# Redesigning an antibody Fv against a bacterial ketosteroid isomerase-like protein

The target, a bacterial ketosteroid isomerase-like protein: MTASTVTPPSEMSDEDKLALAREMFHAWDTKDWEGVIDLFADDGVLHSVMQEPLVGRDVVGERIRALGAITERITLRILAIGIIDGKVFVQRVDDFDTVTGSHGEVPVVGILSIAGGRVTEWLEYYDRPSLLVGMGVDAPAH

The starting Fv, with heavy chain (HC) and light chain (LC) each numbered sequentially: VH: QVQLVQSGAEVKKPGASVKVSCKASGYTFIFYYIVWVRQAPGQGLEWMGDLRAFDGDTFYSENFKGRVTMTRDTSTSTVYMELSSLRSEDTAVYYCARARTRKSRYTHWGQGTLVTVSS VL: DIQMTQSPSSLSASVGDRVTITCQASQDINKYLSWYQQKPGKAPKLLIYYASNLKDGVPSRFSGSGSGQDYTLTISSLQPEDFATYYCLQTYKSPATFGQGTKLEIK

Backbone model:
Amino acid sequence: MTASTVTPPSEMSDEDKLALAREMFHAWDTKDWEGVIDLFADDGVLHSVMQEPLVGRDVVGERIRALGAITERITLRILAIGIIDGKVFVQRVDDFDTVTGSHGEVPVVGILSIAGGRVTEWLEYYDRPSLLVGMGVDAPAH
Amino acid sequence: QVQLVQSGAEVKKPGASVKVSCKASGYTFIFYYIVWVRQAPGQGLEWMGDLRAFDGDTFYSENFKGRVTMTRDTSTSTVYMELSSLRSEDTAVYYCARARTRKSRYTHWGQGTLVTVSS
Amino acid sequence: DIQMTQSPSSLSASVGDRVTITCQASQDINKYLSWYQQKPGKAPKLLIYYASNLKDGVPSRFSGSGSGQDYTLTISSLQPEDFATYYCLQTYKSPATFGQGTKLEIK
Repeated sequence: MTASTVTPPSEMSDEDKLALAREMFHAWDTKDWEGVIDLFADDGVLHSVMQEPLVGRDVVGERIRALGAITERITLRILAIGIIDGKVFVQRVDDFDTVTGSHGEVPVVGILSIAGGRVTEWLEYYDRPSLLVGMGVDAPAH
Repeated sequence: QVQLVQSGAEVKKPGASVKVSCKASGYTFIFYYIVWVRQAPGQGLEWMGDLRAFDGDTFYSENFKGRVTMTRDTSTSTVYMELSSLRSEDTAVYYCARARTRKSRYTHWGQGTLVTVSS
Repeated sequence: DIQMTQSPSSLSASVGDRVTITCQASQDINKYLSWYQQKPGKAPKLLIYYASNLKDGVPSRFSGSGSGQDYTLTISSLQPEDFATYYCLQTYKSPATFGQGTKLEIK
């Protein structure tokens, strides 16, 4: 029996991690770009796995603001979500329109590591040529 | 609906302490910061400090360091601000506000708590 | 600590006027600046965040601009309900700091 008035902070429950992930997807769906950025830890990582990782909330923020500037509408349609090995796994389709009139529907698997009420790492698995086509960017030869 | 509801007005004598509460509802309390800001009669807004609800980590303005203590109770979603060694200059309306990070804007505010320190 | 110098301290204007209020930070704050409106006896109300983003529900006559150390709030056509005190706030570094405020009065 301890008499301490201070206990170590608890780890986040799976329910808390899922709640934060849903807050993240809601922020995207409502184009709340500063809200998206706020959900990353200071040293948080956003990593489209075929590209270099974006390290730190400020660097992630630059990318999110740039994406937001070209986005007319976006819906992250969640097909399945759950906890595997303490991380949030989400199967979704990103359904979007750009301000220039392009349209895309890109299947994505995301894996979110969450600690302290913040996203510490977000891995994104998707076909990048499909994303570029949806954004109205010319596909690379081949 | 996000709400921050503060405790009622207080009248204190110099040298006493006051503890103001800020009860949060309508959101996941531990994901946010609560910020304390005060305003003396006829004066501007003065930032006092903040508390990270997840673990209770705090940052205090140097003007209040040594006299201010901020705590929270996650079971009641409530933050407390205690100011000790009160002076007449501490007469003010004390506000709590919610922020997602230390760098983010204050989207929701409590109604304010008048603390009067009578000489 | 980052000091925020807000000007003017007070301003008299008529309905329909264009009003400009400025804040200068003592160092670069990387657009982590927000603007608040406060009416007597009320809590402050967020208008603008990240220098230029209009909060939902705030009338479009309010706009914000700036970068680095220099930031501006503009009201393009002043309405009777806009007579209030306005504050800027930097949140780039702790401690966060408010400007001194600008009291906007009807002339």

Every structure and binding outcome here comes from a model, and none is measured.

## Tyr31, Tyr52 and Glu103 in HC

The first candidate has tyrosine in place of both HC Phe31 and HC Arg52, and glutamate in place of HC Lys103. HC Phe31 rests against the target's Met12, Asp16, Ala19, Leu20 and Gly117, HC Arg52 has no steady partner, and HC Lys103 grazes target Arg57. True or false: these swaps weaken predicted binding.

False, it strengthens, and this candidate becomes the reference, the design to beat. HC Tyr31 hydrogen-bonds through its backbone to target Arg118, while HC Tyr52 bonds to that arginine and the Gly116 backbone. HC Glu103 forms a salt bridge with target Arg57, despite nearby Asp42. Removing positive charges near target arginines plausibly helps, but no single swap can take the credit.

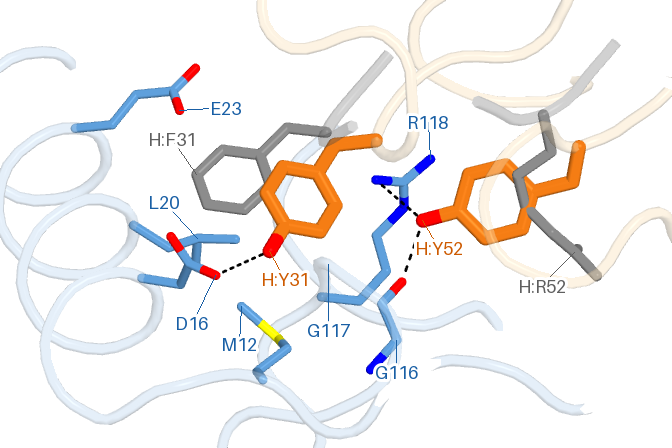
Tyrosines in place of HC Phe31 and Arg52, with old side chains gray, new ones orange and target residues, including Met12, Gly116 and Arg118, blue. Here and below, any dashes link polar atoms that lie close in one sampled model; the text follows the consensus of the predictions, so the two can differ.

## Leu54 and Tyr103 in HC, His92 in LC

Next come leucine in place of HC Phe54, tyrosine in place of HC Glu103 and histidine in place of LC Tyr92. The first lies against target Pro9 and Gly116, the second pairs with Arg57, and the third has no lasting contact. Would we order this candidate expecting better or worse binding?

Far worse, and the model cannot place it reliably. Losing the salt bridge or the ring's contacts could be responsible.

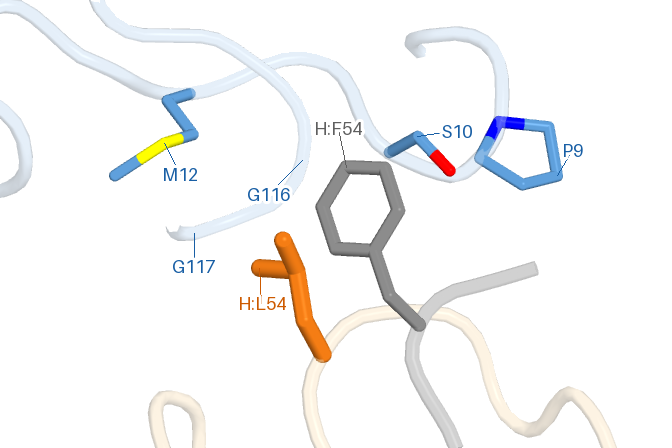
Leucine in place of HC Phe54, near target Pro9, Met12 and Gly116.

## Gly50 in LC

LC Tyr50 lies against target Glu34 and Arg65, hydrogen-bonding to the latter. Would the Fv bind better or worse with glycine in its place?

Much worse, the model predicts, with no dependable pose. Glycine offers neither ring nor hydroxyl, so an anchor is probably gone.

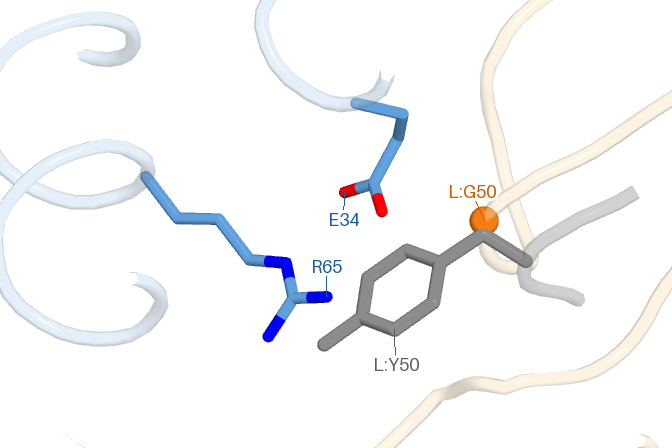
Glycine in place of LC Tyr50, beside target Glu34 and Arg65.

## His32 in LC

LC Tyr32 hydrogen-bonds to target Asp58 and Arg65. True or false: histidine in its place makes a weaker predicted binder.

False, it makes a stronger one, and the swap joins the reference. Yet the smaller histidine only brushes those residues, so the contacts do not explain the gain.

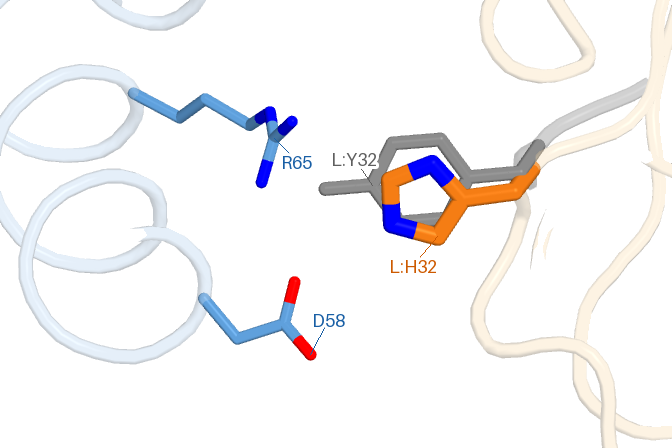
Histidine in place of LC Tyr32, near target Asp58 and Arg65.

## Pro100 in HC

HC Arg100 forms a salt bridge with target Glu23, touches Asp38, and bonds through its backbone to Arg118 despite their like charges. If we order proline in its place, should we expect better or worse binding?

Far worse, with no trustworthy placement. Proline lacks both the charge and a backbone NH, and it may also distort the third HC loop.

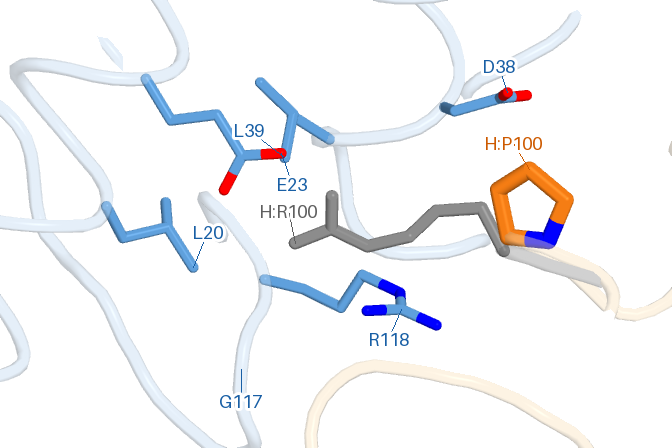
Proline in place of HC Arg100, laid onto the earlier pose near target Glu23, Asp38 and Arg118.

## Ser103 and Gly105 in HC, Met50 in LC

Now take serine in place of HC Glu103, glycine in place of HC Arg105 and methionine in place of LC Tyr50. The old residues engage target Arg57, Asp38 and the Glu34–Arg65 patch, respectively. Does predicted binding rise or fall?

It falls steeply, and the pose is uncertain. Giving up two salt bridges and the tyrosine's contacts is the likely cause, though their shares are unknown.

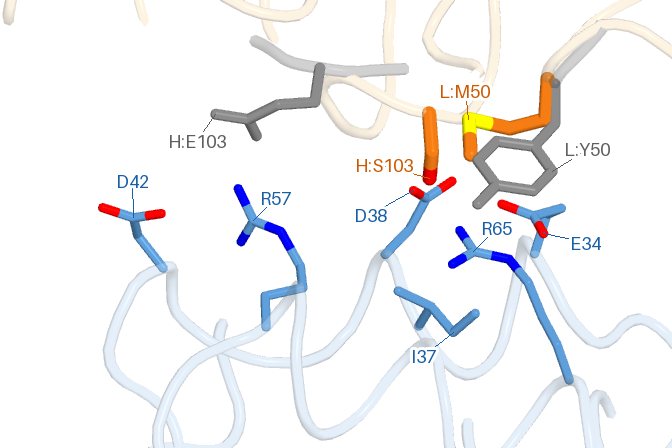
Serine in place of HC Glu103 and methionine in place of LC Tyr50, laid onto the earlier pose near target Glu34, Arg57 and Arg65.

## Asp103 in HC

HC Glu103 pairs with target Arg57, close to acidic Asp42. True or false: aspartate in its place weakens predicted binding.

False; it barely shifts, and the reference keeps glutamate. The shorter acid still reaches target Arg57, now near Asp58 too, and LC His32 gains a hydrogen bond to that Asp58. The charge seems to matter more than the length.

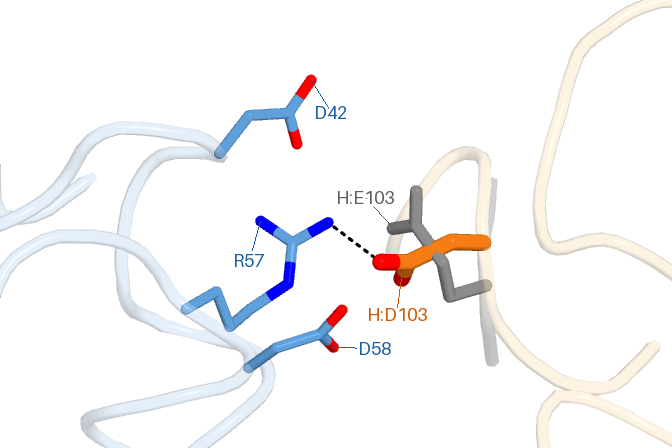
Aspartate in place of HC Glu103, among target Asp42, Arg57 and Asp58.

## Lys30 in HC

HC Ile30 has no consistent target contact. Suppose we order lysine in its place: is predicted binding better or worse?

Better, and the lysine is carried forward. It forms a salt bridge with target Asp16, which probably accounts for the gain. Elsewhere, HC Tyr32 picks up a hydrogen bond to target Glu23, and HC Phe54 leaves target Pro9.

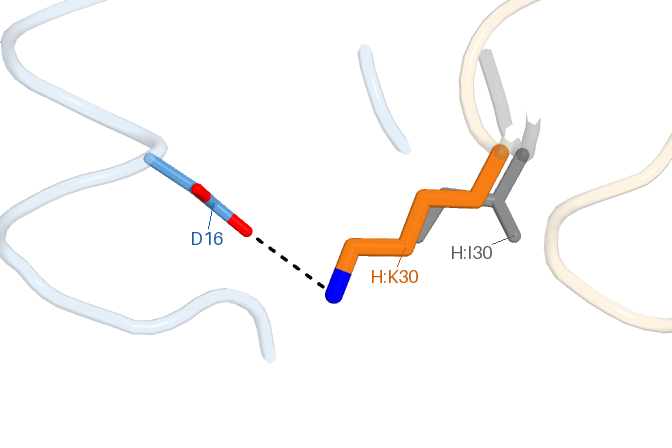
Lysine in place of HC Ile30, beside target Asp16.

## Ile30, Phe31 and Asn54 in HC

Consider isoleucine in place of HC Lys30, phenylalanine in place of HC Tyr31 and asparagine in place of HC Phe54. The first two old residues bond to target Asp16, and the third touches Met12 and Gly116. Would the Fv bind better or worse?

Worse, by prediction. Both bonds to target Asp16 disappear, and HC Asn54 touches only Gly116, though HC Phe31 keeps the backbone bond to target Arg118. Undoing the helpful lysine probably contributes.

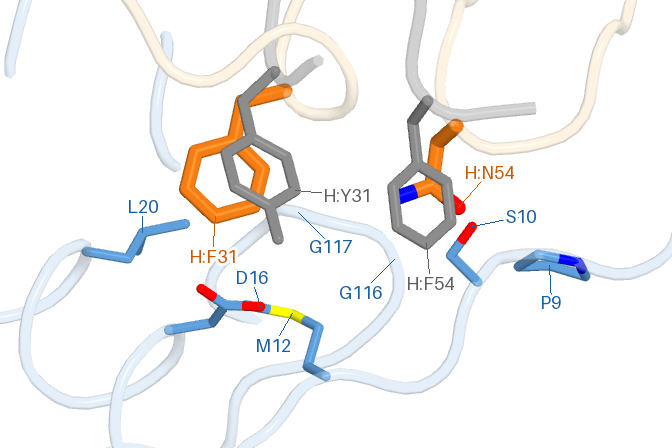
Phenylalanine in place of HC Tyr31 and asparagine in place of HC Phe54, near target Met12, Asp16 and Gly116.

## Met52 in HC

HC Tyr52 leans on target Arg118 and hydrogen-bonds to it and to the Gly116 backbone. True or false: methionine in its place weakens predicted binding.

True, and greatly. Methionine hardly reaches target Arg118, and HC Thr101 loses touch with target Arg57. This site apparently wants tyrosine's flat ring and hydroxyl.

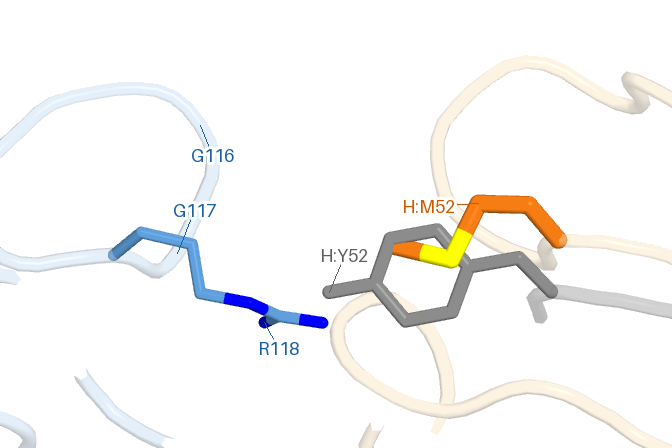
Methionine in place of HC Tyr52, near target Gly116 and Arg118.

## Lys53 in LC

LC Asn53 just skims target Glu34. Would we order lysine in its place expecting better or worse binding?

Neither; the prediction is about the same, and the reference stands. The lysine also only skims that glutamate, and HC Tyr32 loses its bond to target Glu23. An opposite charge seems to add little unless it actually pairs.

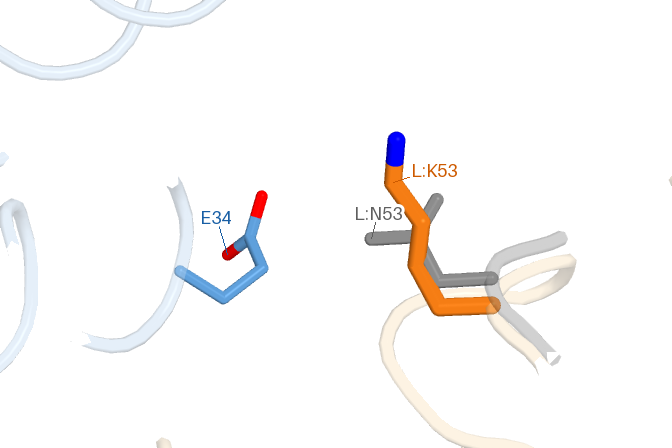
Lysine in place of LC Asn53, near target Glu34.

## Pro100 in HC, Met49 and Arg50 in LC

This candidate has proline in place of HC Arg100, methionine in place of LC Tyr49 and arginine in place of LC Tyr50. The old arginine pairs with target Glu23, both tyrosines touch Glu34, and LC Tyr50 also holds target Arg65. Is binding expected to improve or decline?

It declines sharply, with no reliable pose. The proline does that much alone, so we learn little about the LC swaps.

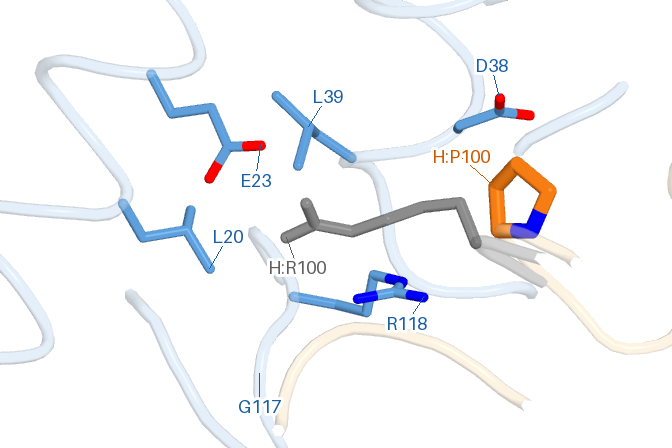
Proline in place of HC Arg100, near target Glu23, Asp38 and Arg118.

## Leu31 in HC

HC Tyr31 touches target Met12, Asp16 and Gly117, hydrogen-bonding to Asp16 and, through its backbone, to Arg118. True or false: leucine in its place weakens predicted binding.

True, by a wide margin. Leucine settles against target Leu20 instead and makes neither bond, while HC Tyr52 stops leaning on target Arg118. A few new contacts appear nearby, but they seemingly cannot offset the loosened hold on that arginine.

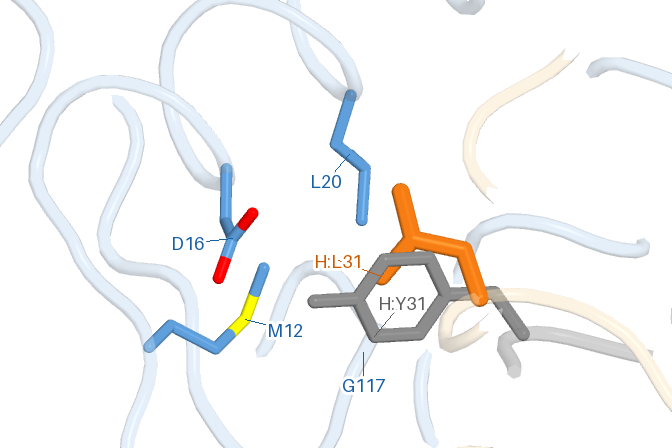
Leucine in place of HC Tyr31, near target Met12, Asp16 and Leu20.

## Asp49 in LC

LC Tyr49, a framework residue, rests against target Glu34. If we order aspartate in its place, is predicted binding better or worse?

Much worse. Aspartate scarcely contacts the glutamate, and trading a broad ring for a like charge probably costs both packing and electrostatic fit.

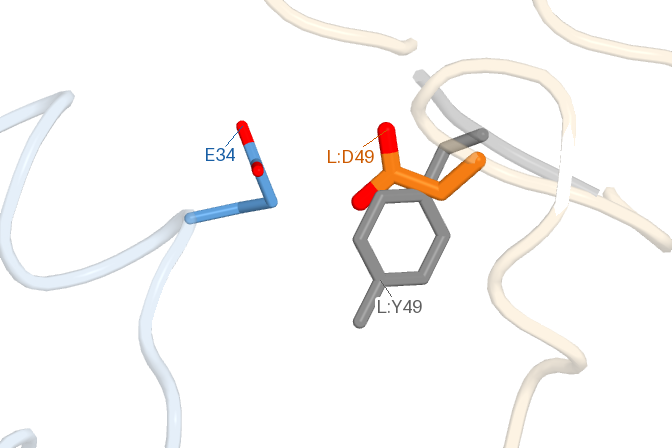
Aspartate in place of LC Tyr49, near target Glu34.

## Asp104 in HC

HC Ser104 only grazes target Asp38. Would the Fv bind better or worse with aspartate in its place?

Far worse, according to the model. The new acid sits close to target Asp38, and HC Tyr32 loses its bond to target Glu23. Repulsion is the likely reason, so even a marginal position can matter.

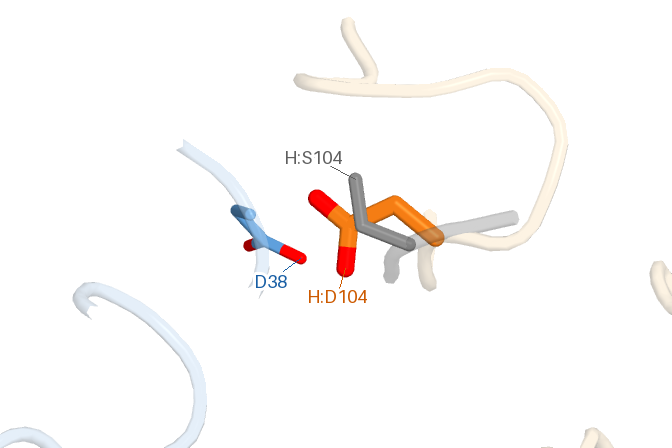
Aspartate in place of HC Ser104, beside target Asp38.

## Asn31 in HC

Return to HC Tyr31, which touches target Met12, Asp16 and Gly117 and bonds through its backbone to Arg118. True or false: asparagine in its place weakens predicted binding.

False; it hardly changes, and the reference keeps tyrosine. Asparagine gives up the ring's contacts but retains the backbone bond, while HC Phe54 gains contact with target Gly117. Since leucine loses that bond, it may matter more than side-chain bulk.

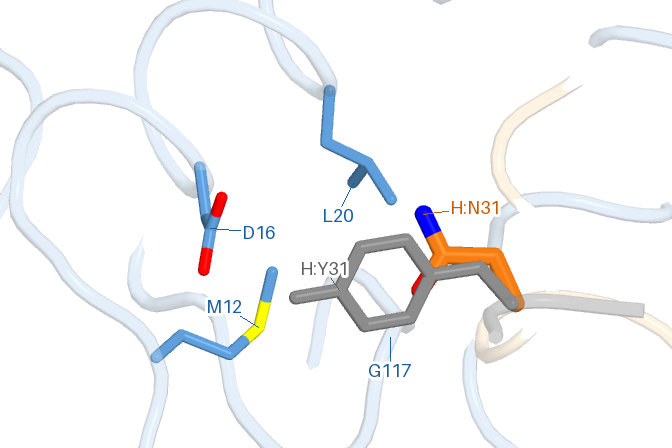
Asparagine in place of HC Tyr31, near target Met12, Asp16 and Gly117.

## Ser32, Phe33 and Ser105 in HC

Take serine in place of both HC Tyr32 and HC Arg105, with phenylalanine in place of HC Tyr33. The first two bond to target Glu23 and Asp38, respectively, and the third brushes Arg118. Would we order this expecting better or worse binding?

Far worse. The pose shifts, and HC Ser32 and Phe33 have no steady partners. HC Ser105 bonds to target Glu34 and HC Thr28 to target Glu23, but HC Tyr52 releases target Arg118. The new bonds apparently cannot replace the old, though no one swap can be blamed.

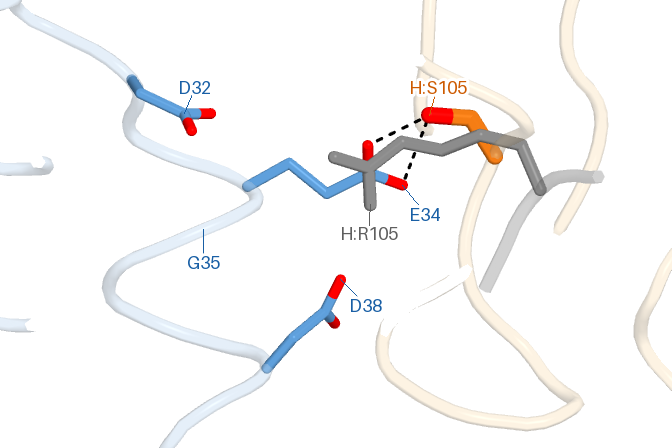
Serine in place of HC Arg105, near target Asp32, Glu34 and Asp38.

## The resulting design

The best design carries HC Lys30, Tyr31, Tyr52 and Glu103, plus LC His32. It is predicted to bind far better than the start, with a confidently modelled interface.

Its sequence: VH: QVQLVQSGAEVKKPGASVKVSCKASGYTFKYYYIVWVRQAPGQGLEWMGDLYAFDGDTFYSENFKGRVTMTRDTSTSTVYMELSSLRSEDTAVYYCARARTRESRYTHWGQGTLVTVSS VL: DIQMTQSPSSLSASVGDRVTITCQASQDINKHLSWYQQKPGKAPKLLIYYASNLKDGVPSRFSGSGSGQDYTLTISSLQPEDFATYYCLQTYKSPATFGQGTKLEIK

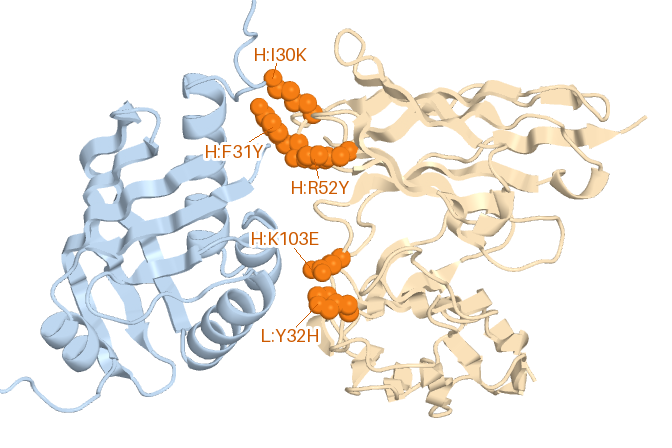
The final complex, with the target pale blue, the Fv pale orange and side chains that differ from the start as orange spheres.

## What this target wants

The predictions favor matching charges across a largely acidic surface: HC Lys30 for target Asp16, HC Arg100 for target Glu23 and HC Arg105 for target Asp38, though the last is never changed alone. Target Arg57 suits an acid of either length at HC 103.

They also favor tyrosines at HC 52, against target Gly116 and Arg118, and at LC 49 and 50, over target Glu34 and Arg65. At HC 31, tyrosine and asparagine both serve, preserving the backbone bond to target Arg118. Histidine outperforms tyrosine at LC 32 for reasons that remain unclear. HC Tyr32, Phe54 and Thr101 complete the modelled interface, without individual tests.

The predictions argue against acids at LC 49 or HC 104, which face target acids, and against proline at HC 100, leucine at HC 31, or removing the ring at HC 52 or LC 50.